# Reading a nanobody interface on a DUF4430 domain

The target, a DUF4430 domain-containing protein from a Leptospiraceae bacterium: MKAKWIIAILIVASLHCSPGEQSQSASGENSIEITLEGPSNAPEANKAIKVEFEEGTVLDLLLKTSSQGLLKFKYSGVGEKAFVESLQGVGPAGDGESGKYWIYSINGKLSNLGVGSQTIRGGDRLKWCYLSFAERNNCADK

The starting binder, a 113-residue nanobody: QVQLVESGGGLVQPGRSLRLSCAASGYDLSLSWVAWYRQAPGKQRELVASITSADRTNYADSVKGRFTISRDNGKNTVYLQMNSLKPEDTAVYYCNVFVYDYWGQGTQVTVSS

The two are predicted to dock like this:
């Protein structure tokens, strides 16, 4: 006599679950949350999106978001020298200690790499922050 | 783990040049955002120059045209070329990597006749 496993698969999406309030616990591994924290006077540079993405560079991800009409960006350079000139029409401003740039973190940790060198994969959280070098830790988790 | 070593400081006369080096071990400076800071006695630490992962540079107004930041990825090193040095450039110079917020011993630069 074979023991039959009683497969009572009931995923209750509307109840208070222990796993927390994430949108999905398993199937989100092929998507990336992208958050933009831009200047306050540029509403389109202050938003969050979610995009399907398996693996590649941050540049590959940005190119995909642009092809889907989700984000607008401009960049210069190629490969590991690629540089994001603007996101949502906002680019670098100021010089010296007042200089502001788009910087980013992945899973709450600042990236020191350019967009053409930094790898990223589904399940990651990407945050873009419009900050000076001195303010850079404001883009990372505390 | 990660270690940044500043070197190349010294005592020089006004108008002379020095080249500072920031060498890393345990961390790859290749395409990293790196900054040079300086701190004179009794003063706050101030940004001197930075270089982004795409080799875009930024300078404090007080050093523009005199100082140049550059990198040599083959040596895992970032440089600060300091020309036309002035007594006001006297300070301890530190390098700082964007992703780590810690400071080493620095390298002393003294510009005096």
């Amino acid at each position: 006599m074979k023991a039959k496993w009683i497969i009572a698969i009931l995923i209750v999406a509307s109840l208070h679950c222990s796993p927390g309030e994430q949108s999905q616990s398993a199937s989100g591994e092929n998507s990336i949350e992208i958050t933009l924290e831009g200047p306050s006077n540029a509403p389109e540079a202050n938003k969050a999106i979610k995009v399907e993405f398996e693996e590649g560079t941050v540049l590959d991800l940005l190119l995909k978001t642009s092809s889907q009409g989700l984000l607008k960006f401009k960049y210069s350079g190629v490969g590991e020298k690629a540089f994001v000139e603007s996101l949502q029409g906002v680019g670098p401003a100021g010089d010296g200690e007042s200089g502001k740039y788009w910087i980013y973190s992945i899973n709450g940790k600042l990236s020191n790499l350019g967009v053409g060198s930094q790898t990223i994969r589904g399940g990651d959280r990407l945050k873009w922050c419009y900050l000076s070098f001195a303010e850079r830790n404001n883009c990372a988790d505390k | 783990q990660v270690q940044l070593v500043e070197s190349g400081g010294g005592l020089v006369q006004p108008g002379r040049s020095l080249r500072l080096s920031c060498a890393a071990s345990g961390y790859d400076l290749s395409l990293s955002w790196v900054a040079w800071y300086r701190q004179a006695p009794g003063k706050q630490r101030e940004l001197v120059a930075s270089i982004t992962s795409a080799d875009r540079t930024n300078y404090a107004d007080s050093v523009k045209g005199r100082f140049t930041i550059s990198r040599d990825n083959g040596k895992n090193t970032v440089y600060l070329q300091m020309n036309s040095l002035k007594p006001e450039d006297t300070a301890v110079y530190y390098c700082n990597v964007f992703v780590y917020d810690y400071w080493g011993q620095g390298t002393q630069v003294t510009v005096s006749s």

The site on the target includes strand residues F83, E85, Y101 and I103, loops around K81, G94 to E97 and L110 to G114, and a helical stretch carrying F133, R136 and N137. Numbering runs sequentially along each chain and follows no antibody scheme. All structures and binding effects described here are computed predictions, not measurements.

Mutations are always in the binder. Each variant is built on, and compared with, the current lead, which at first is the starting nanobody.

## Around the target's F133 and R136

Q: Binder S50, in CDR2, has no steady contact with the target. What does S50L do?

A: It is computed to be strongly favorable and becomes the current lead. L50 lies against target Y101 and F133, and new hydrogen bonds link binder N58 to the target G94 backbone and the binder V97 backbone to target R136. Leucine probably fills a space beside two aromatic rings that serine is too small and polar to use.

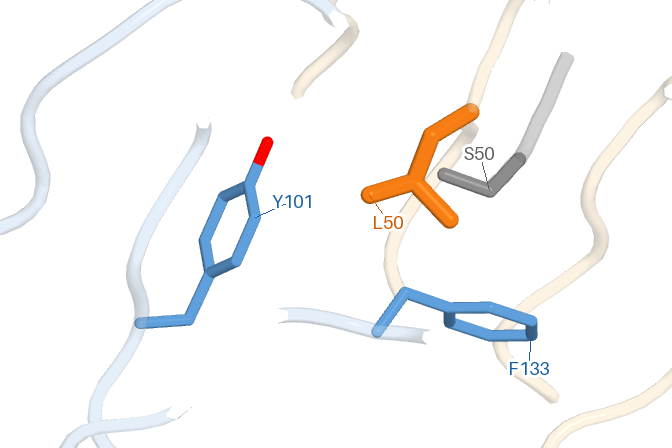
S50L beside target Y101 and F133, with the old side chain gray, the new one orange and target residues blue. Dashes in these pictures mark polar contacts in a single prediction; the text goes by what most predictions agree on, which may be fewer bonds.

Q: In CDR3, binder Y100 hydrogen-bonds through its backbone to target R136, while D101 now only grazes target R136 and N137. How does Y100F/D101H fare?

A: The pair is predicted to be deleterious and is dropped. F100 keeps the backbone bond, and H101 contacts and hydrogen-bonds to target N137. Losing a negative charge near an arginine may be the cost, but the two mutations are not separated.

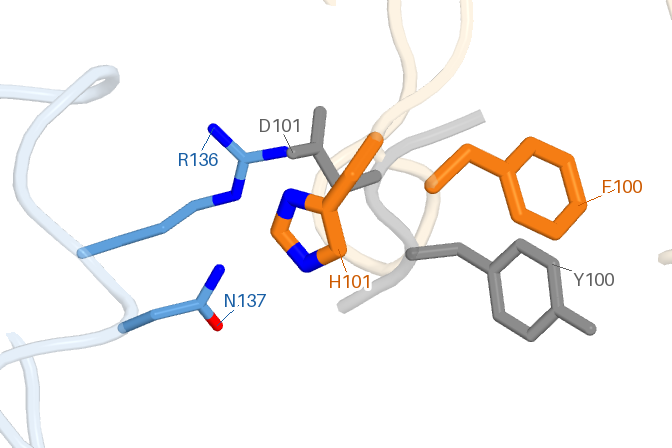
Y100F/D101H with target R136 and N137.

Q: Binder S53 skims target K81, N112 and G114. Binder F98 contacts target I103, L110, S111, N112, F133 and R136, with a backbone hydrogen bond to the last. What follows from S53R/F98S?

A: This variant is computed to be strongly unfavorable, and the lead stands. No reliable bound arrangement emerges, so new contacts cannot be read. Removing a widely connected ring is a plausible cause, though an arginine near target K81 could also hurt.

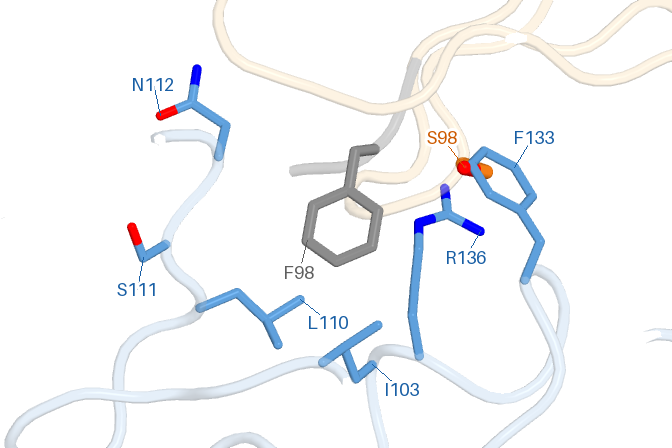
F98S, overlaid on the earlier design's pose, with target I103, L110 to N112, F133 and R136.

Q: Binder N96, in CDR3, hydrogen-bonds to target R136. What is the effect of N96L?

A: The prediction is beneficial, and L96 joins the current lead. The leucine trades that hydrogen bond for contact with target F133, while binder D101 forms a salt bridge to target R136. More nonpolar cover for F133 seems worthwhile, perhaps because the arginine finds another partner.

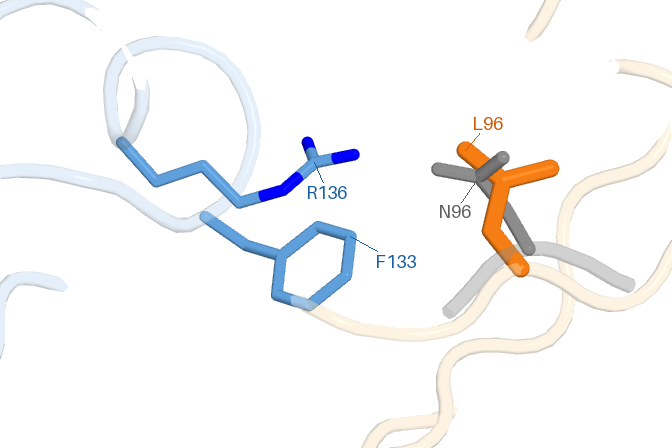
N96L with target F133 and R136.

## The target's strands and N112 loop

Q: Binder R56 rests against target F83 and forms a salt bridge with E85. Binder V99 touches target L110 and N112. What comes of R56S/V99L?

A: Together they are predicted to be neutral and are not kept. S56 has no steady contact, L99 touches the same residues as valine, and binder W33 gains contact with target F83. The salt bridge may be worth little, unless the other changes offset its loss.

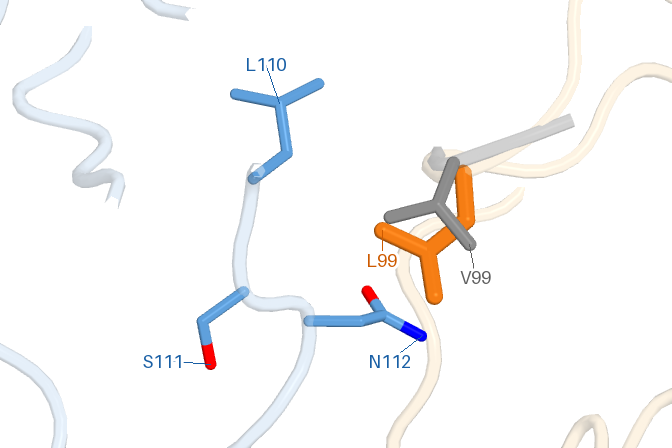
V99L with target L110, S111 and N112.

Q: Binder Y27, in CDR1, hydrogen-bonds to target N112. How does Y27L compare?

A: It is computed to be neutral, so Y27 stays. Leucine cannot make the bond and only brushes N112. That bond probably adds little, as is common when water can substitute for a polar partner.

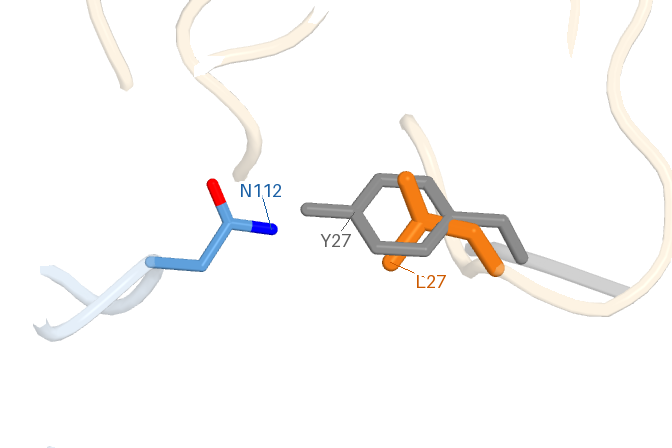
Y27L with target N112.

Q: Binder L50 lies against target Y101 and F133. With L96 now present, what does L50S do?

A: The reversal is predicted to be strongly deleterious, and L50 is retained. Serine makes no steady contact, and binder N58 loses its bond to the target G94 backbone. Both directions of the swap agree, suggesting that L96 cannot stand in for nonpolar bulk at position 50.

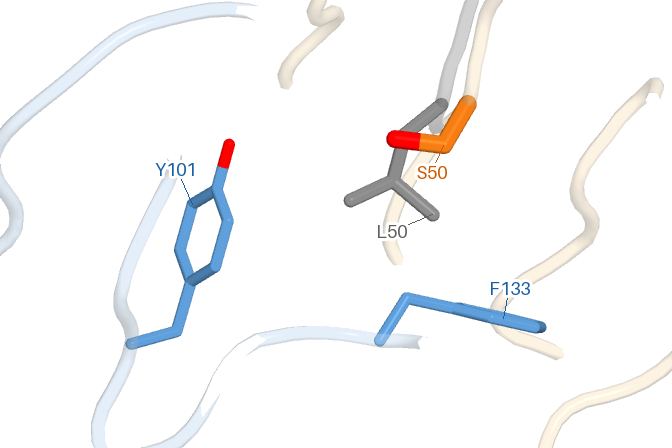
L50S with target Y101 and F133.

Q: Binder F98 spans target I103, L110 to N112, F133 and R136, and binder V99 touches target L110 and N112. What about F98L/V99T?

A: Computed to be favorable, this pair enters the current lead. L98 keeps target I103, N112, F133 and R136, including the backbone bond, but gives up L110 and S111. T99 covers both of those as well as N112. Leucine may fit more easily, or threonine may suit the partly polar loop; neither can be credited alone.

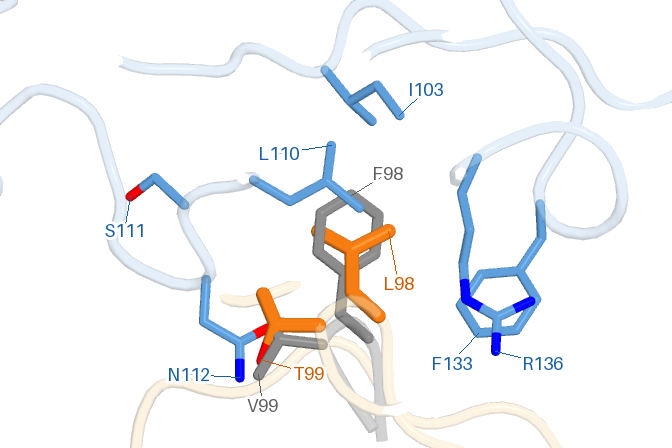
F98L/V99T with target I103, L110 to N112, F133 and R136.

Q: Binder L98 meets target I103, N112, F133 and R136, while T99 lies along target L110 to N112. How does L98S/T99W fare?

A: It is predicted to be strongly deleterious and is discarded. S98 keeps only F133 and the backbone bond to R136, and W99 touches what threonine did. Binder W33 loses target I103, and the hydrogen bonds from binder N58 to target G94 and binder V97 to target R136 disappear. Serine probably leaves a gap, although the bulky tryptophan may also disturb the fit.

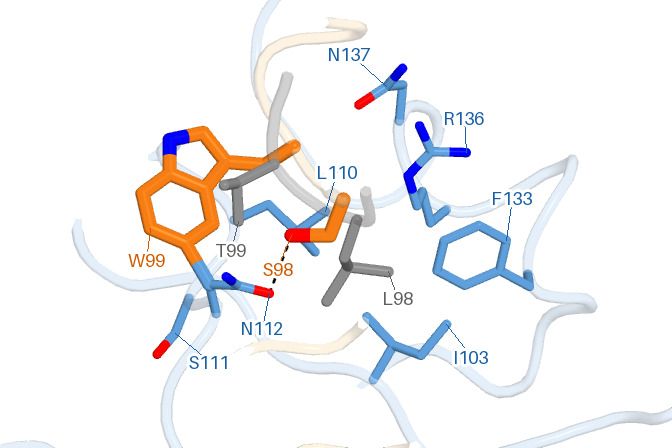
L98S/T99W with target I103, L110 to N112, F133, R136 and N137.

## CDR2 beside the target's F83 and Y101

Q: Binder T52 sits against target F83. What does T52Q change?

A: The predicted effect is neutral, and T52 remains. Glutamine keeps F83 and also reaches target Y101, so an added contact need not bring a gain.

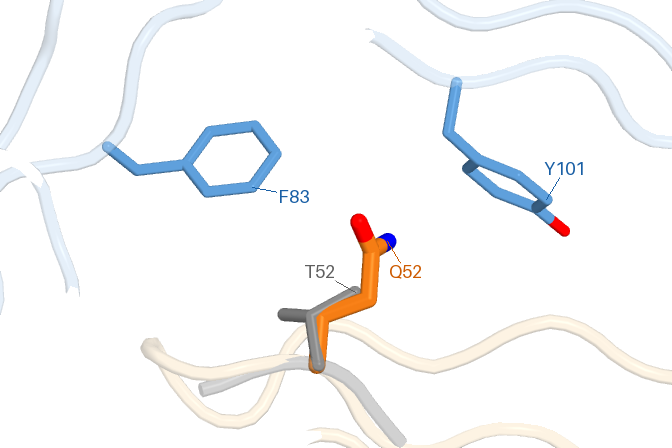
T52Q with target F83 and Y101.

Q: Binder T52 touches target F83. Binder N58 hydrogen-bonds to target Y101 and the G94 and G96 backbones, and contacts D95 and Y101. What results from T52F/N58R?

A: The combination is computed to be unfavorable, leaving the lead unchanged. F52 meets target F83 and Y101, R58 keeps only a contact with Y101, and binder L47 loses its side-chain contact with target E97. The lost hydrogen bonds are a likely cause, since a short amide suits an exposed backbone, but crowding by F52 is not excluded.

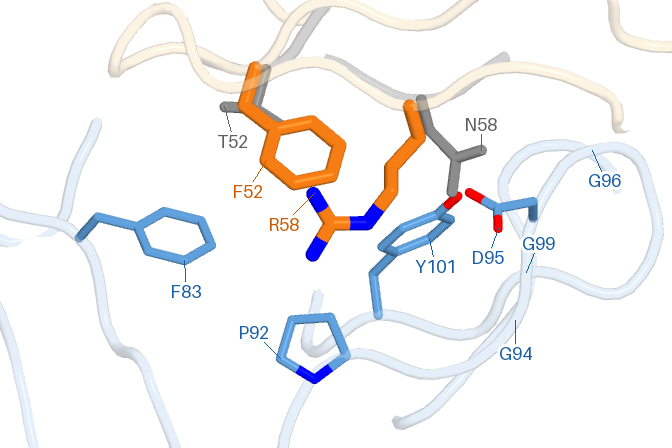
T52F/N58R with target F83, P92, G94 to G96, G99 and Y101.

## CDR3 along the target's helix

Q: Binder L96 touches target F133, and L98 contacts target I103, N112, F133 and R136. What is the result of L96T/L98F?

A: Predicted to be strongly deleterious, it is set aside. T96 still touches F133, and F98 regains target L110 and S111, so the contacts alone do not explain the drop. Phenylalanine served in earlier leads, which casts suspicion on the smaller, more polar T96, but F98 beside T99 is also new.

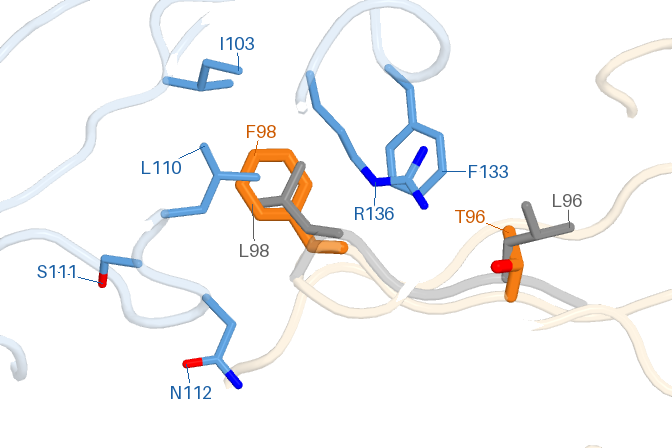
L96T/L98F with target I103, L110 to N112, F133 and R136.

Q: Binder L98 lies among target I103, N112, F133 and the positively charged R136. How does L98E do?

A: It is computed to be strongly unfavorable, and L98 stays. The variant has no dependable modelled placement on the target. Burying a carboxylate beside I103 and F133 probably costs more than the nearby arginine can repay.

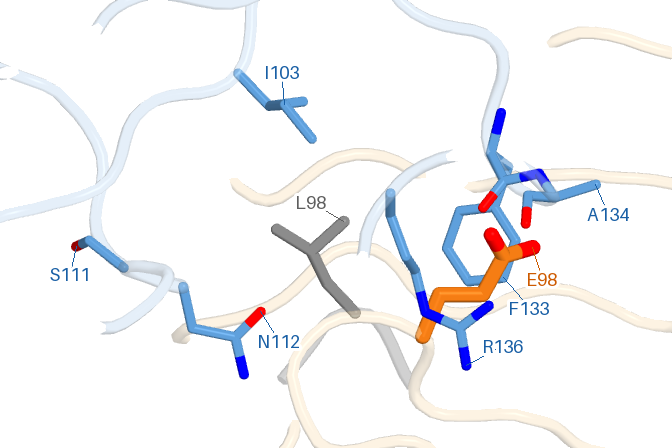
L98E, overlaid on the earlier design's pose, with target I103, S111, N112, F133, A134 and R136.

Q: Binder D101 forms a salt bridge with target R136. What happens with D101Y?

A: The mutation is predicted to be deleterious and is not adopted. The tyrosine contacts target L110, R136 and N137 and hydrogen-bonds to N137, but the salt bridge is gone. As with the histidine variant, a bond to N137 seems not to replace a negative charge near R136.

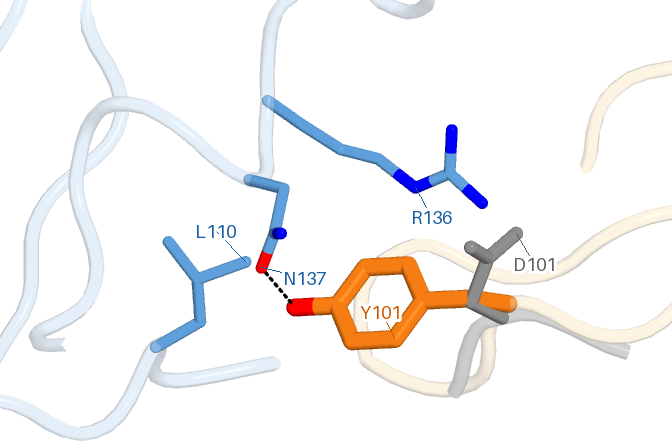
D101Y with target L110, R136 and N137.

## Near the target's E85 and N112

Q: Binder R56 hydrogen-bonds to target S76, contacts F83 and pairs with E85. What does R56K do?

A: Its computed effect is neutral, so R56 is kept. Lysine preserves the F83 contact and the salt bridge but loses the S76 bond. Taken with the serine variant, this suggests a tolerant position.

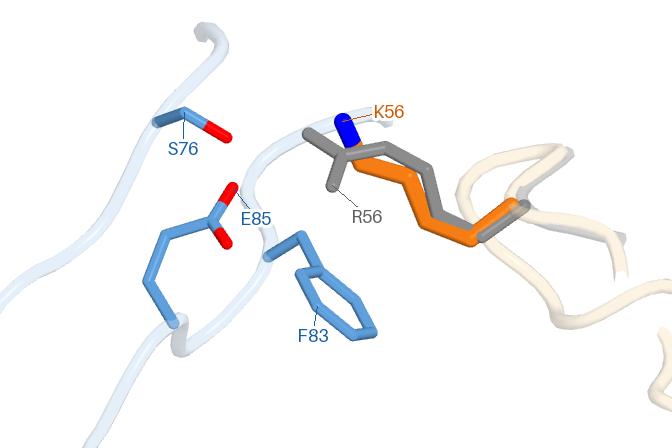
R56K with target S76, F83 and E85.

Q: Binder Y27 hydrogen-bonds to target N112. How does Y27H fare?

A: This is predicted to be neutral, and the lead holds. Histidine only grazes N112, while the backbone of binder S53 gains a hydrogen bond to target K81. As with leucine, the tyrosine's bond appears dispensable.

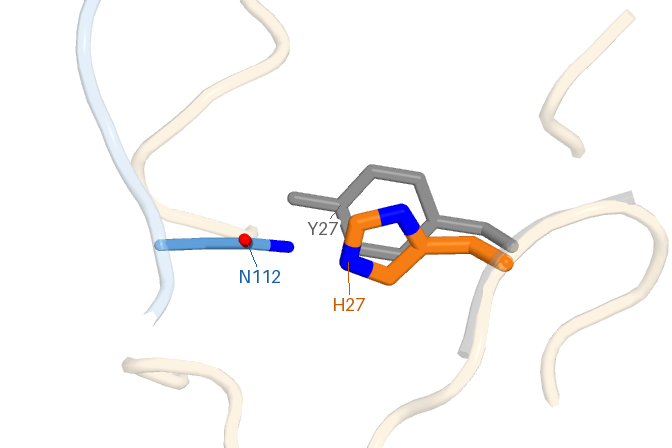
Y27H with target N112.

Q: Binder L98 contacts target I103, N112, F133 and R136. What is the effect of L98T?

A: The change is computed to be strongly unfavorable and is dropped. T98 adds hydrogen bonds to target N112 and touches L110, but loses I103 and F133. Binder Y27 gains contact with target N112, while binder W33 loses target I103 and binder L96 loses target F133. New polar bonds apparently cannot pay for a loosened hydrophobic cluster.

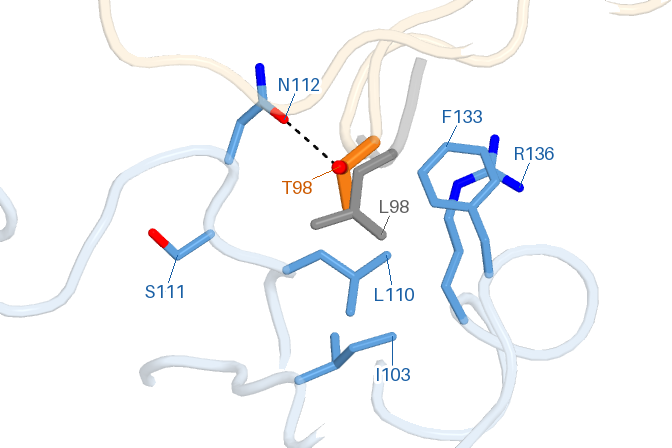
L98T with target I103, L110 to N112, F133 and R136.

Q: Binder S53 lightly touches target N112, L113 and G114, and binder T99 lies along target L110 to N112. What comes of S53T/T99I?

A: The prediction is deleterious, so neither is carried forward. I99 keeps the same partners, and the T53 backbone hydrogen-bonds to target K81. Binder W33 gains target F83 and binder D101 bonds to target N137, but binder N58 loses its bond to target G94. These mixed shifts give no clear cause.

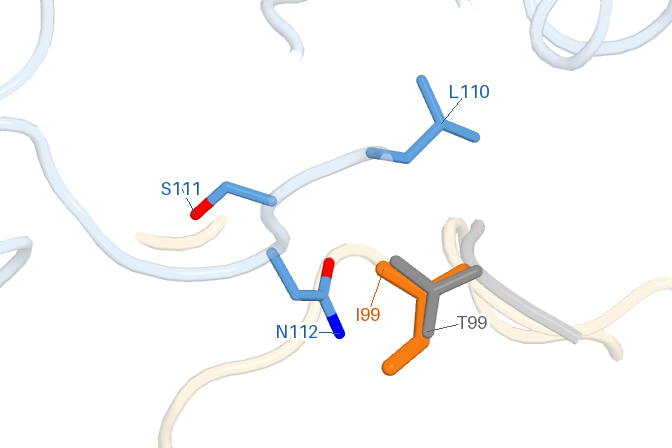
T99I with target L110, S111 and N112.

## What this target wants from a binder

The best design carries S50L/N96L/F98L/V99T. It is computed to be far more favorable than the start, with a confidently predicted interface.

Its sequence: QVQLVESGGGLVQPGRSLRLSCAASGYDLSLSWVAWYRQAPGKQRELVALITSADRTNYADSVKGRFTISRDNGKNTVYLQMNSLKPEDTAVYYCLVLTYDYWGQGTQVTVSS

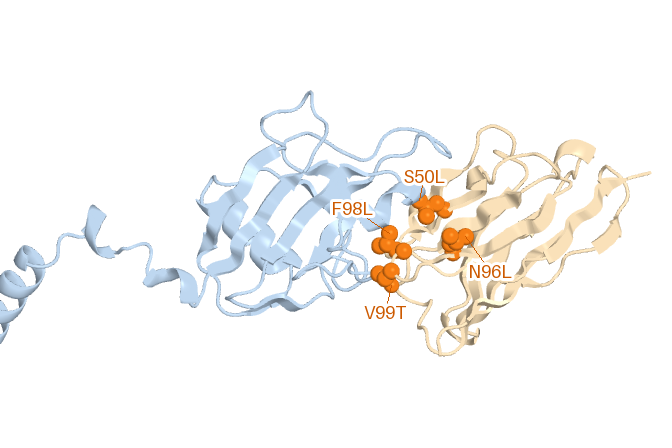
The final complex, with the target pale blue, the binder pale orange and side chains that differ from the start as orange spheres.

Above all, the predictions favor nonpolar cover for target Y101, I103 and F133. Leucines at binder positions 50, 96 and 98 supply it, alongside the unmutated W33, A35 and Y37. Position 98 appears to need a sizeable hydrophobic side chain, leucine or phenylalanine.

Around that core, the predictions favor an acid at binder 101 for target R136. With less certainty, because they were changed only in pairs, they also favor asparagine at binder 58 for the target's G94 to G96 backbone and threonine at binder 99 along the N112 loop. Binder positions 27, 52 and 56 look more permissive.

The changes to avoid are serine at binder 50, small polar or acidic residues at 98, and giving up hydrophobic packing or the R136 salt bridge for extra hydrogen bonds.